# Design review: a minibinder for a Methanomicrobiales HEPN protein

This site on the HEPN protein from Methanomicrobiales poses a problem of mixed chemistry. Its mostly helical surface sets leucine, alanine and phenylalanine among amides and charged side chains, so a binder has to cover nonpolar patches without stranding polar groups away from water or a partner.

Target sequence: MTRAESNLYRARLGRVTEKILFEDLCYDCQQTAEKSLKGLLIALDIESPRTHNIGNLFRLLHNAGVFIPQPVLAGSALTEYAVNTRYPGDYDPVSEEDYENALLMAVEVFSWVRSKLSTLDGRNLYPDS

Starting binder, 63 residues: SNPMIRTFKIFLKHDVMPSVPEMAIGQAKDAIKKGQVTKAEKRELTALSKRLTAKIEEEARNQ

The two are predicted to dock like this:
């Protein structure tokens, strides 16, 4: 979660200089979600695949019986930001609105995973008597 | 606003793995069945679900 939190803090800063692109901030949003979900998979003893596809990580969690709320499922749309290198003409430029939506999705995924990990930590260490 | 409506609009705008929208559609149908949405929300979710299902089916035909 520390690396995911670091990506989230960079994304939350916004364009603190004009040299920071919204594309870079959206990449940080995708990394926040990817690292958070991989951390949860590890905590559940599920093999964490080498993938940037957020939807695939959600599918693995779902198949393991984890309920994923709607705001968190929206984070699957972050997958498109996994590639920092863009081919000319292949993608529209990332808008400020796209960044704002990406940030909201990253926060939803991060917060949900943190809550799930907190619940697992309590359950795993000190089961109810 | 309703997070299910916002999520469906995001899935209509972006290319996502089809299994994820399918999960979201199932959750919306369950919420409607359990009476957990307003009449206005039910109407909008039903319309968005139809559009999203059509998009998923169209993408499957084009693969």
């Amino acid at each position: 979660m520390t690396r995911a939190e670091s990506n989230l803090y960079r994304a939350r800063l916004g364009r603190v200089t004009e040299k920071i692109l919204f594309e870079d901030l959206c990449y940080d949003c995708q990394q926040t979600a990817e690292k958070s979900l991989k951390g949860l998979l590890i905590a559940l003893d599920i093999e964490s695949p080498r993938t940037h596809n957020i939807g695939n990580l959600f599918r693995l969690l779902h198949n393991a019986g984890v309920f994923i709320p709607q705001p968190v499922l929206a984070g699957s749309a972050l997958t498109e930001y996994a590639v920092n290198t863009r081919y000319p003409g292949d993608y529209d430029p990332v808008s400020e609105e796209d960044y704002e939506n990406a940030l909201l999705m990253a926060v939803e995924v991060f917060s949900w995973v943190r809550s799930k990990l907190s619940t697992l930590d309590g359950r795993n260490l000190y089961p109810d008597s | 606003s309703n997070p299910m409506i916002r999520t469906f609009k995001i899935f209509l705008k972006h290319d996502v793995m089809p299994s994820v929208p399918e999960m979201a559609i199932g959750q919306a149908k369950d919420a409607i069945k359990k009476g957990q949405v307003t009449k206005a929300e039910k109407r909008e979710l039903t319309a968005l679900s139809k559009r999203l299902t059509a998009k998923i089916e169209e993408e499957a035909r084009n693969q």

All structures and outcomes here are computed predictions, and none has been confirmed by experiment.

At the start, the binder's first helix runs past target Q70, P71, L73 and A74. The following loop reaches target E80 and G55, and the second helix meets target F58, H62, F67, Q70 and L73. Each round mutates the best binder so far, called the incumbent.

## 1. M17->R, S19->N and A24->V

The predicted binding call for M17->R, S19->N and A24->V together is a large loss. In the incumbent, loop residue M17 lies against target G55, N56 and R59, binder S19 grazes target R59, and the backbone of binder A24 hydrogen-bonds to target Q70. The variant cannot be placed reliably. An arginine near target R59 may be repelled, but the individual effects are not separable.

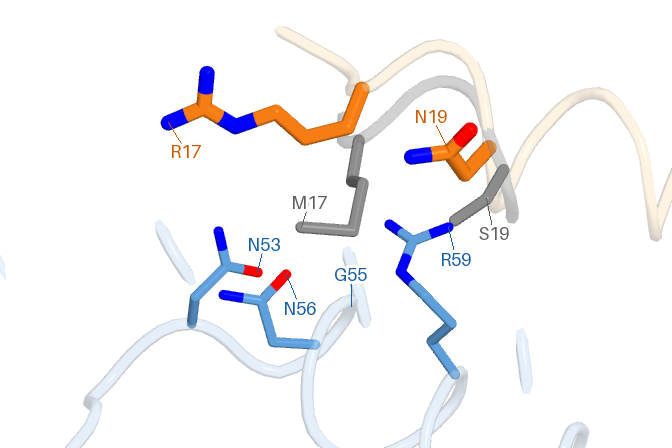
M17->R and S19->N near target N53, G55, N56 and R59, with old side chains gray, new ones orange and target residues blue. Dashes in these pictures mark polar contacts in a single prediction; some don't hold up in repeat predictions, and the text doesn't count them.

## 2. A47->K

If A47->K were made, predicted binding would probably be untouched. Neither side chain makes lasting contact with the target from this third-helix position, so the added charge presumably has no partner there. The starting design remains the incumbent.

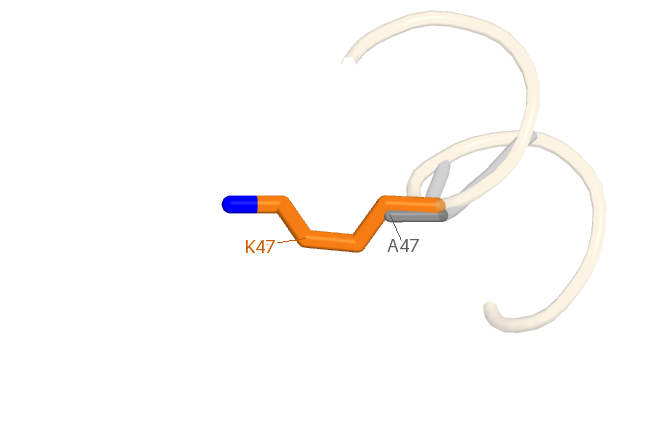
A47->K, with no target residue close enough to draw.

## 3. A24->V

My read on A24->V alone is a probable loss in predicted affinity. Valine keeps the backbone hydrogen bond to target Q70 and adds contact with target Q70 and L73, but binder Q27 loses its own hydrogen bond to that glutamine. The branched side chain may disturb a polar arrangement worth more than the added packing. Alanine stays.

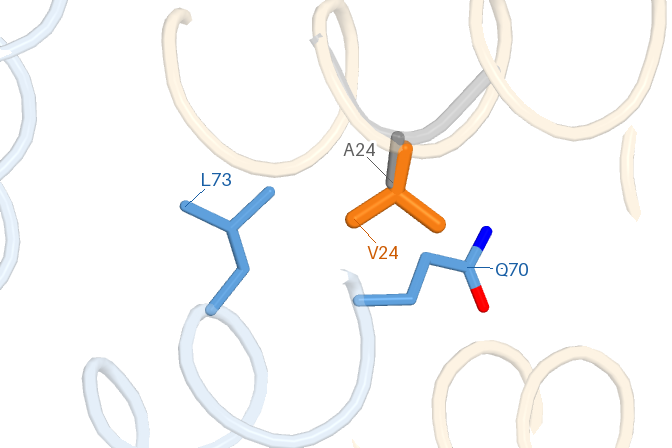
A24->V beside target Q70 and L73.

## 4. M23->I

For the M23->I variant, the modelled strength of binding grows. Like methionine, isoleucine rests against target H62 and L73 from the second helix, while binder T7 gains contact with target Q70. A less flexible hydrophobic side chain may cover the same patch at a lower cost in lost motion, though the unchanged partners leave the reason uncertain. This variant becomes the incumbent.

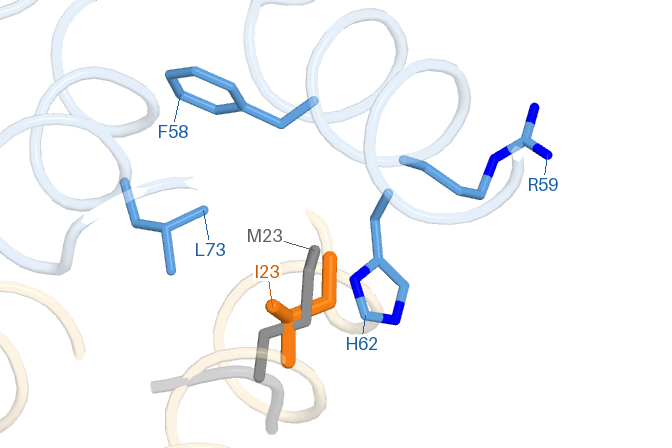
M23->I among target F58, R59, H62 and L73.

## 5. M17->E

Following M17->E, the complex is predicted to be about equally stable. The incumbent's loop methionine touches target G55 and N56, whereas glutamate keeps only G55. A negative charge near target R59 might offset the lost contact, but no salt bridge appears. The mutation is not kept.

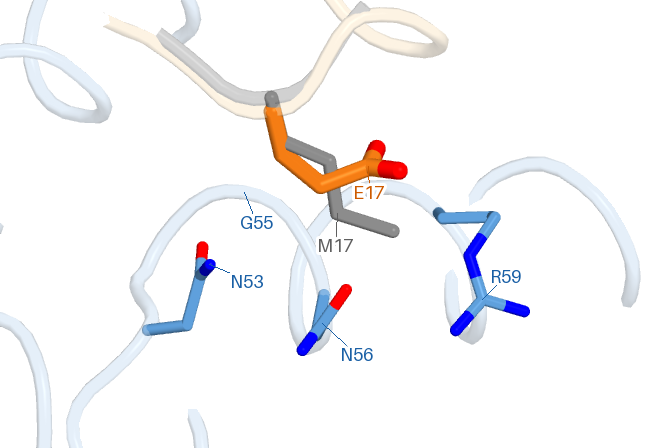
M17->E near target N53, G55, N56 and R59.

## 6. D15->P, M17->E and K39->E

The variant with D15->P, M17->E and K39->E is expected to bind about as tightly as the incumbent. In the binder's loop, proline brushes target E80 where aspartate has no steady partner, and E17 again keeps target G55 but gives up N56. Binder position 39, in the third helix, stays out of contact. The incumbent holds.

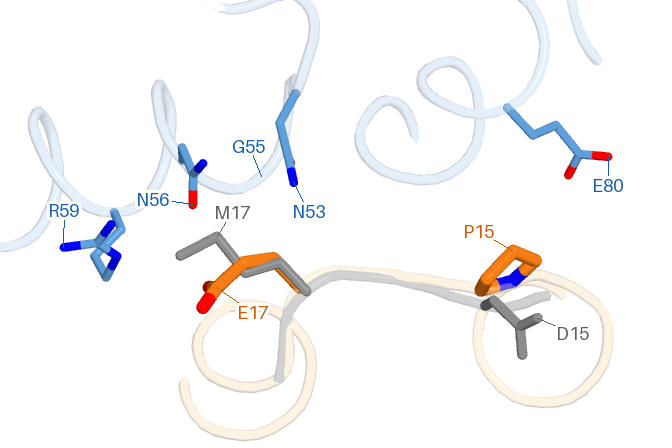
M17->E and D15->P with target N53, G55, N56, R59 and E80.

## 7. E59->I

The computed binding call for E59->I is no real change. This third-helix position has no persistent target contact as either an acid or a hydrophobe, which probably explains its indifference to so different a side chain. Glutamate stays.

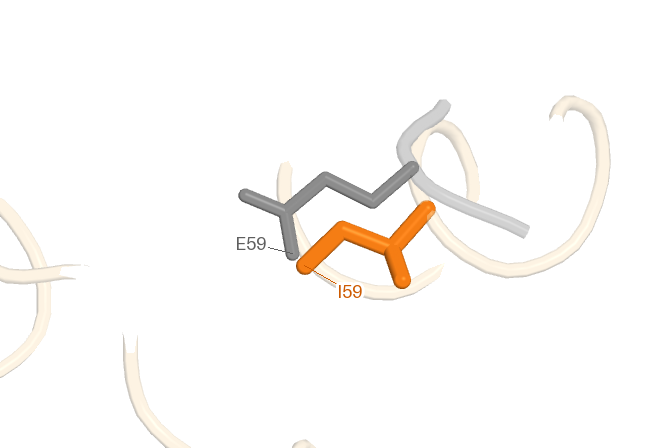
E59->I, with no target residue near enough to show.

## 8. F8->Y, I23->T and Q27->I

If F8->Y, I23->T and Q27->I were made, predicted binding would probably be severely compromised. In the incumbent, F8 skims target Q70 and I23 covers target H62 and L73. Binder Q27 lies against target F67 and hydrogen-bonds to target Q70 and the backbone of I68.

No dependable bound arrangement emerges for the variant. An isoleucine side chain cannot make glutamine's hydrogen bonds, and threonine offers less nonpolar surface than isoleucine, so either could contribute. All three mutations are dropped.

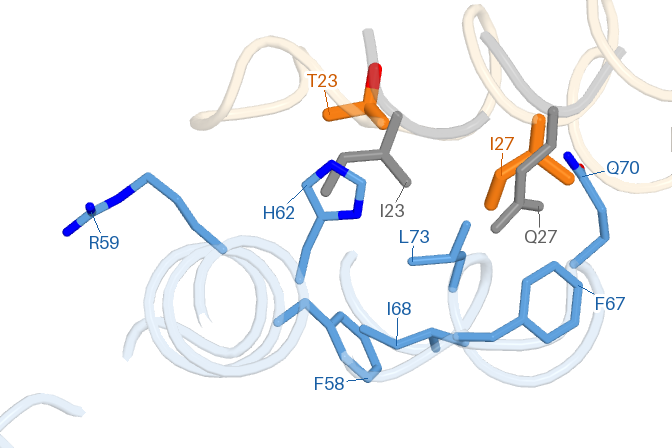
Q27->I and I23->T, laid onto the earlier design's pose, with target residues including H62, F67, I68, Q70 and L73.

## 9. F11->Q

I read F11->Q as a probable large loss in modelled affinity. From the first helix, the incumbent's phenylalanine covers target L73 and A74; with glutamine, the binder's placement becomes uncertain. Those target side chains offer an amide no hydrogen bonds, so the position likely needs nonpolar character. The incumbent is unchanged.

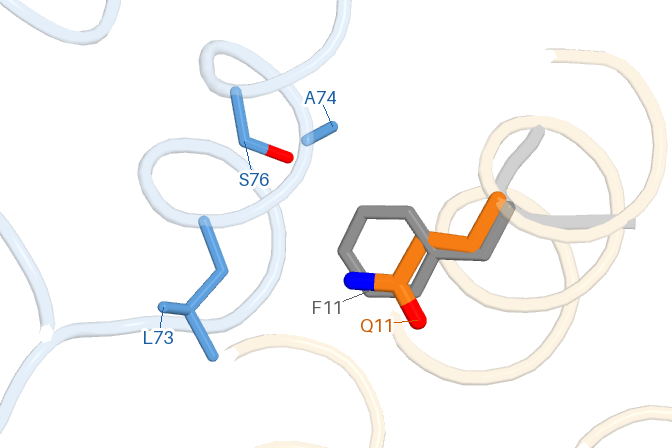
F11->Q beside target L73, A74 and S76.

## 10. R6->H, F8->M and M17->D

With R6->H, F8->M and M17->D, the predicted strength of binding shrinks. The binder's first helix loses its light touches from R6 to target L104 and from F8 to target Q70. In the loop, aspartate retains target G55 but not N56. Small losses around the edge may add up, though no single mutation can be blamed. None is kept.

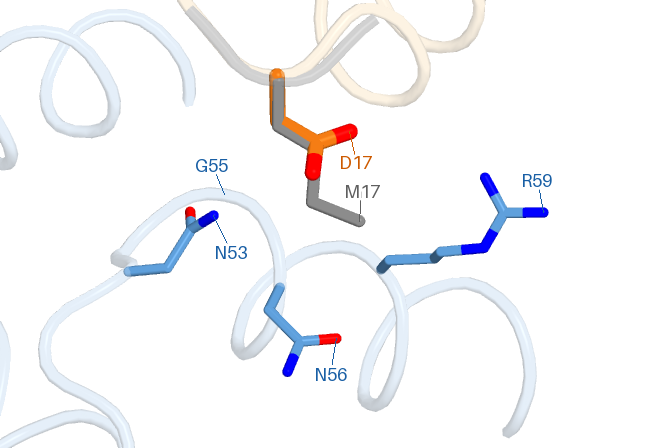
M17->D near target N53, G55, N56 and R59.

## 11. M4->Q, F11->L and V20->L

Following M4->Q, F11->L and V20->L, the modelled complex is far less stable. In the incumbent, M4 meets target Q70, F11 covers target L73 and A74, and second-helix V20 nestles against target G55, L73 and S76. The variant has no trustworthy placement to compare. A longer side chain at binder position 20 could crowd that close fit, but this is only one possible cause. The incumbent stands.

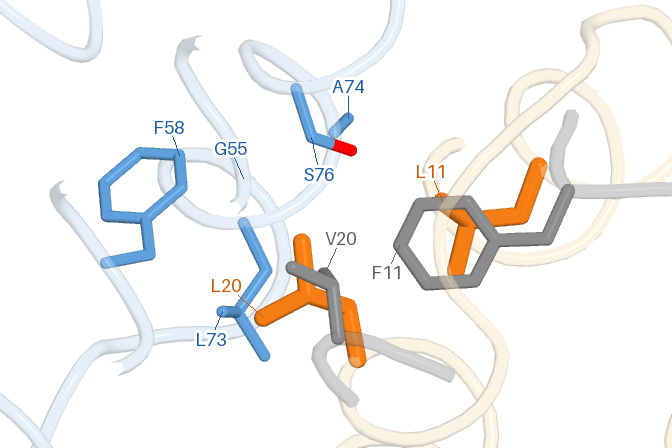
V20->L and F11->L with target G55, F58, L73, A74 and S76.

## 12. F11->L, D15->P and M17->E

The variant with F11->L, D15->P and M17->E is predicted to bind more tightly than the incumbent. Binder L11 only grazes target L73 and S76, where phenylalanine sits against L73 and A74. Binder P15 brushes target E80, and binder E17 meets target N53 and G55 instead of G55 and N56. Elsewhere, binder I10 gains target A74, while binder V16 loses target A77.

The same loop mutations are neutral in round 6, suggesting that the smaller, still nonpolar leucine helps the binder settle differently. That round also includes K39->E, however, and leucine may depend on the altered loop, so the credit belongs to the combination. All three mutations enter the incumbent.

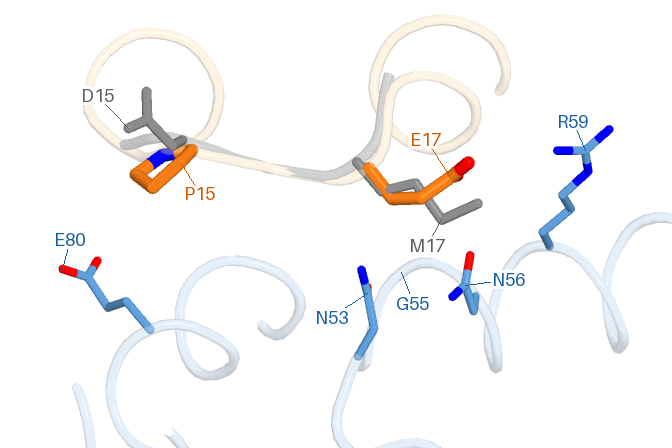
M17->E and D15->P near target N53, G55, N56, R59 and E80.

## 13. R6->N

For R6->N, the predicted binding call is essentially no change. Arginine in the first helix just reaches target L104, and the shorter asparagine holds no contact. That glancing touch apparently contributes little, and the incumbent keeps R6.

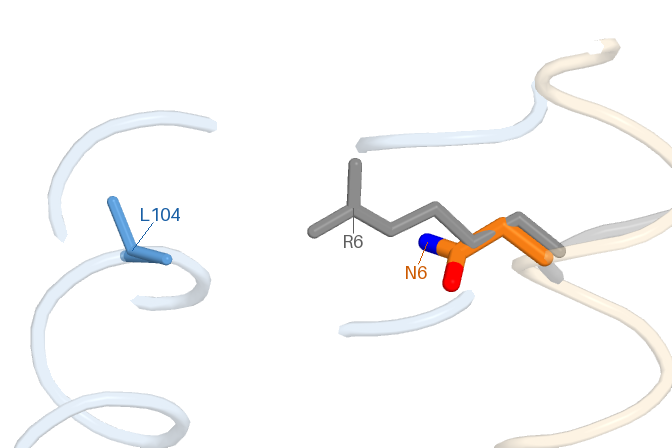
R6->N near target L104.

## 14. A47->K

If A47->K were made in the current incumbent, computed binding would probably be unaffected. As in round 2, neither alanine nor lysine engages the target from the third helix. Alanine is retained.

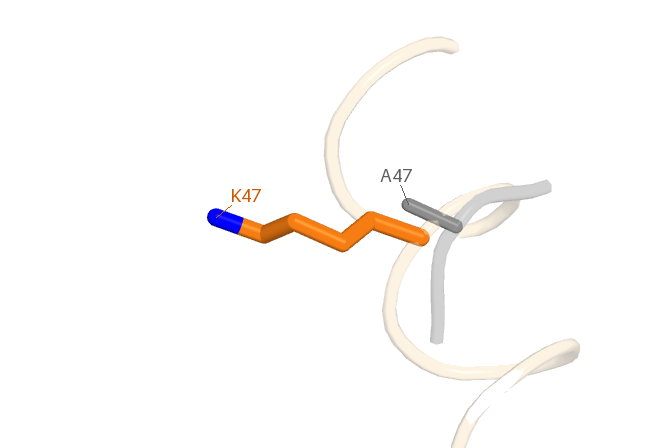
A47->K, with no target residue within drawing range.

## 15. K29->E

My read on K29->E is probably no real difference in expected affinity. Although the second helix supplies much of the interface, neither side chain at this position holds a target contact, so the charge reversal seems to go unnoticed. Lysine stays.

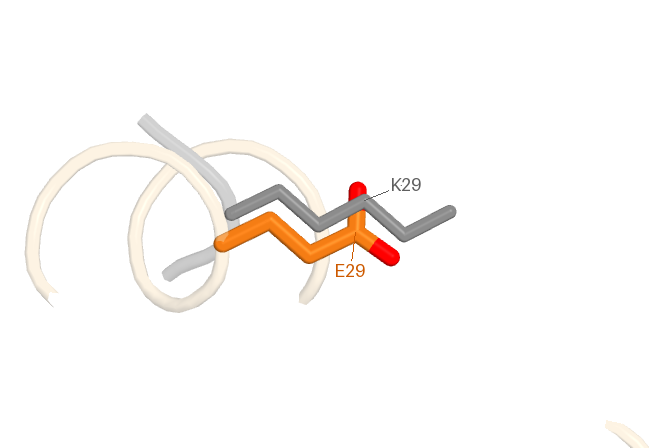
K29->E, with no target residue close enough to appear.

## 16. F8->W, E17->R and Q27->M

For the variant with F8->W, E17->R and Q27->M, predicted binding strength shrinks sharply. The incumbent's F8 skims target Q70, its E17 meets target N53 and G55, and its Q27 engages target F67, I68 and Q70. The variant's bound position is unresolved. Methionine cannot replace glutamine's hydrogen bonds, arginine may be repelled by target R59, and tryptophan adds bulk; any of these could matter. The incumbent remains.

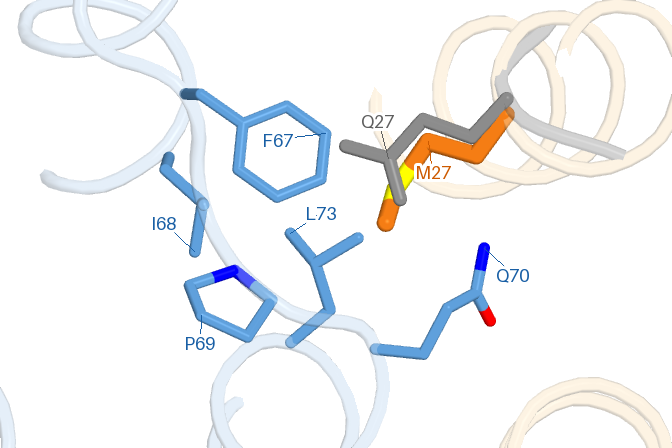
Q27->M, laid onto the earlier design's pose, with target F67, I68, P69, Q70 and L73.

## 17. E17->D, A24->V and Q27->E

Following E17->D, A24->V and Q27->E, the complex is computed to be far less stable. Binder D17 only skims target N53, G55 and N56, while binder V24 keeps its backbone bond and again adds contact with target Q70 and L73. Binder E27 still lies against target F67 but lacks the hydrogen bonds to target I68 and Q70. Binder V16 also loses target S76, and a new salt bridge from binder E22 to target R59 does not rescue the design.

Glutamate has glutamine's shape without its hydrogen-bond donor, which plausibly explains the missing bonds. Since A24->V is unfavorable alone, the loss cannot be assigned wholly to Q27->E. None of these mutations is kept.

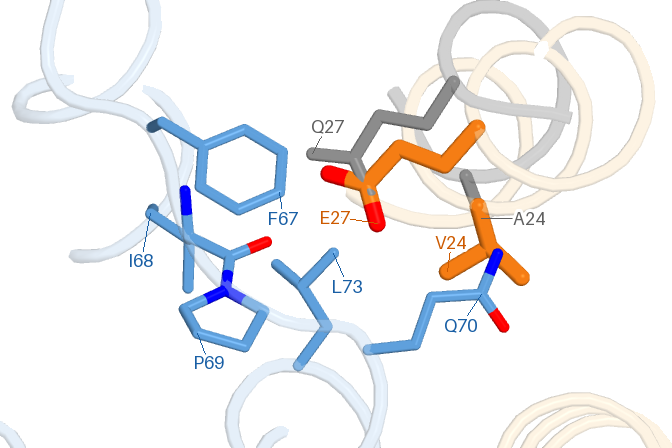
Q27->E and A24->V with target F67, I68, P69, Q70 and L73.

## The resulting design and what the target wants

The best design is the round 12 variant, carrying F11->L, D15->P, M17->E and M23->I. Its predicted binding is far better than that of the start, and its interface is modelled with confidence.

Final binder: SNPMIRTFKILLKHPVEPSVPEIAIGQAKDAIKKGQVTKAEKRELTALSKRLTAKIEEEARNQ

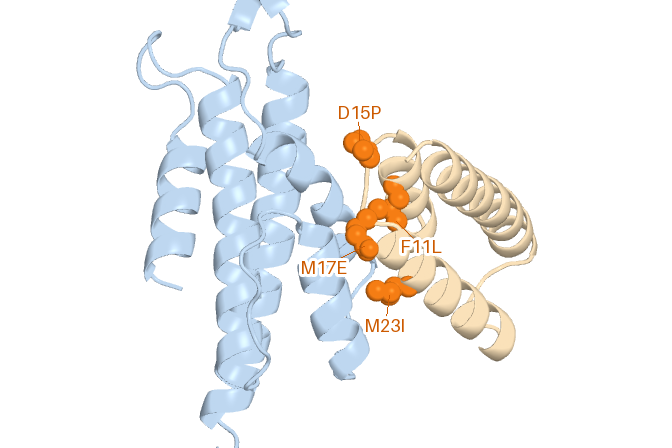
The whole final complex, with the target pale blue, the binder pale orange and side chains that differ from the start as orange spheres.

The predictions favor nonpolar cover around target L73 and A74. On the binder, that means isoleucine over methionine at 23 and a hydrophobe at 11, where leucine does well alongside P15 and E17 and glutamine fares badly. Binder V20 sits centrally and is best left alone, although its only replacement comes with other mutations. Binder I10 extends the cover to target M105.

They also favor preserving the hydrogen bonds around target Q70, with glutamine at binder position 27 and alanine rather than valine at 24. Every variant replacing Q27 does far worse, though each carries other mutations too. Binder T7 bonds to the backbone of target Q70 and binder H14 to target E80, but neither is tested by mutation.

At binder position 17, methionine and glutamate are both acceptable, while arginine and aspartate appear only in losing combinations. Binder positions 6, 29, 39, 47 and 59 tolerate the substitutions tried without improving predicted binding. The changes to avoid are those that put polar side chains over the nonpolar patch or trade the hydrogen bonds at target I68 and Q70 for extra packing.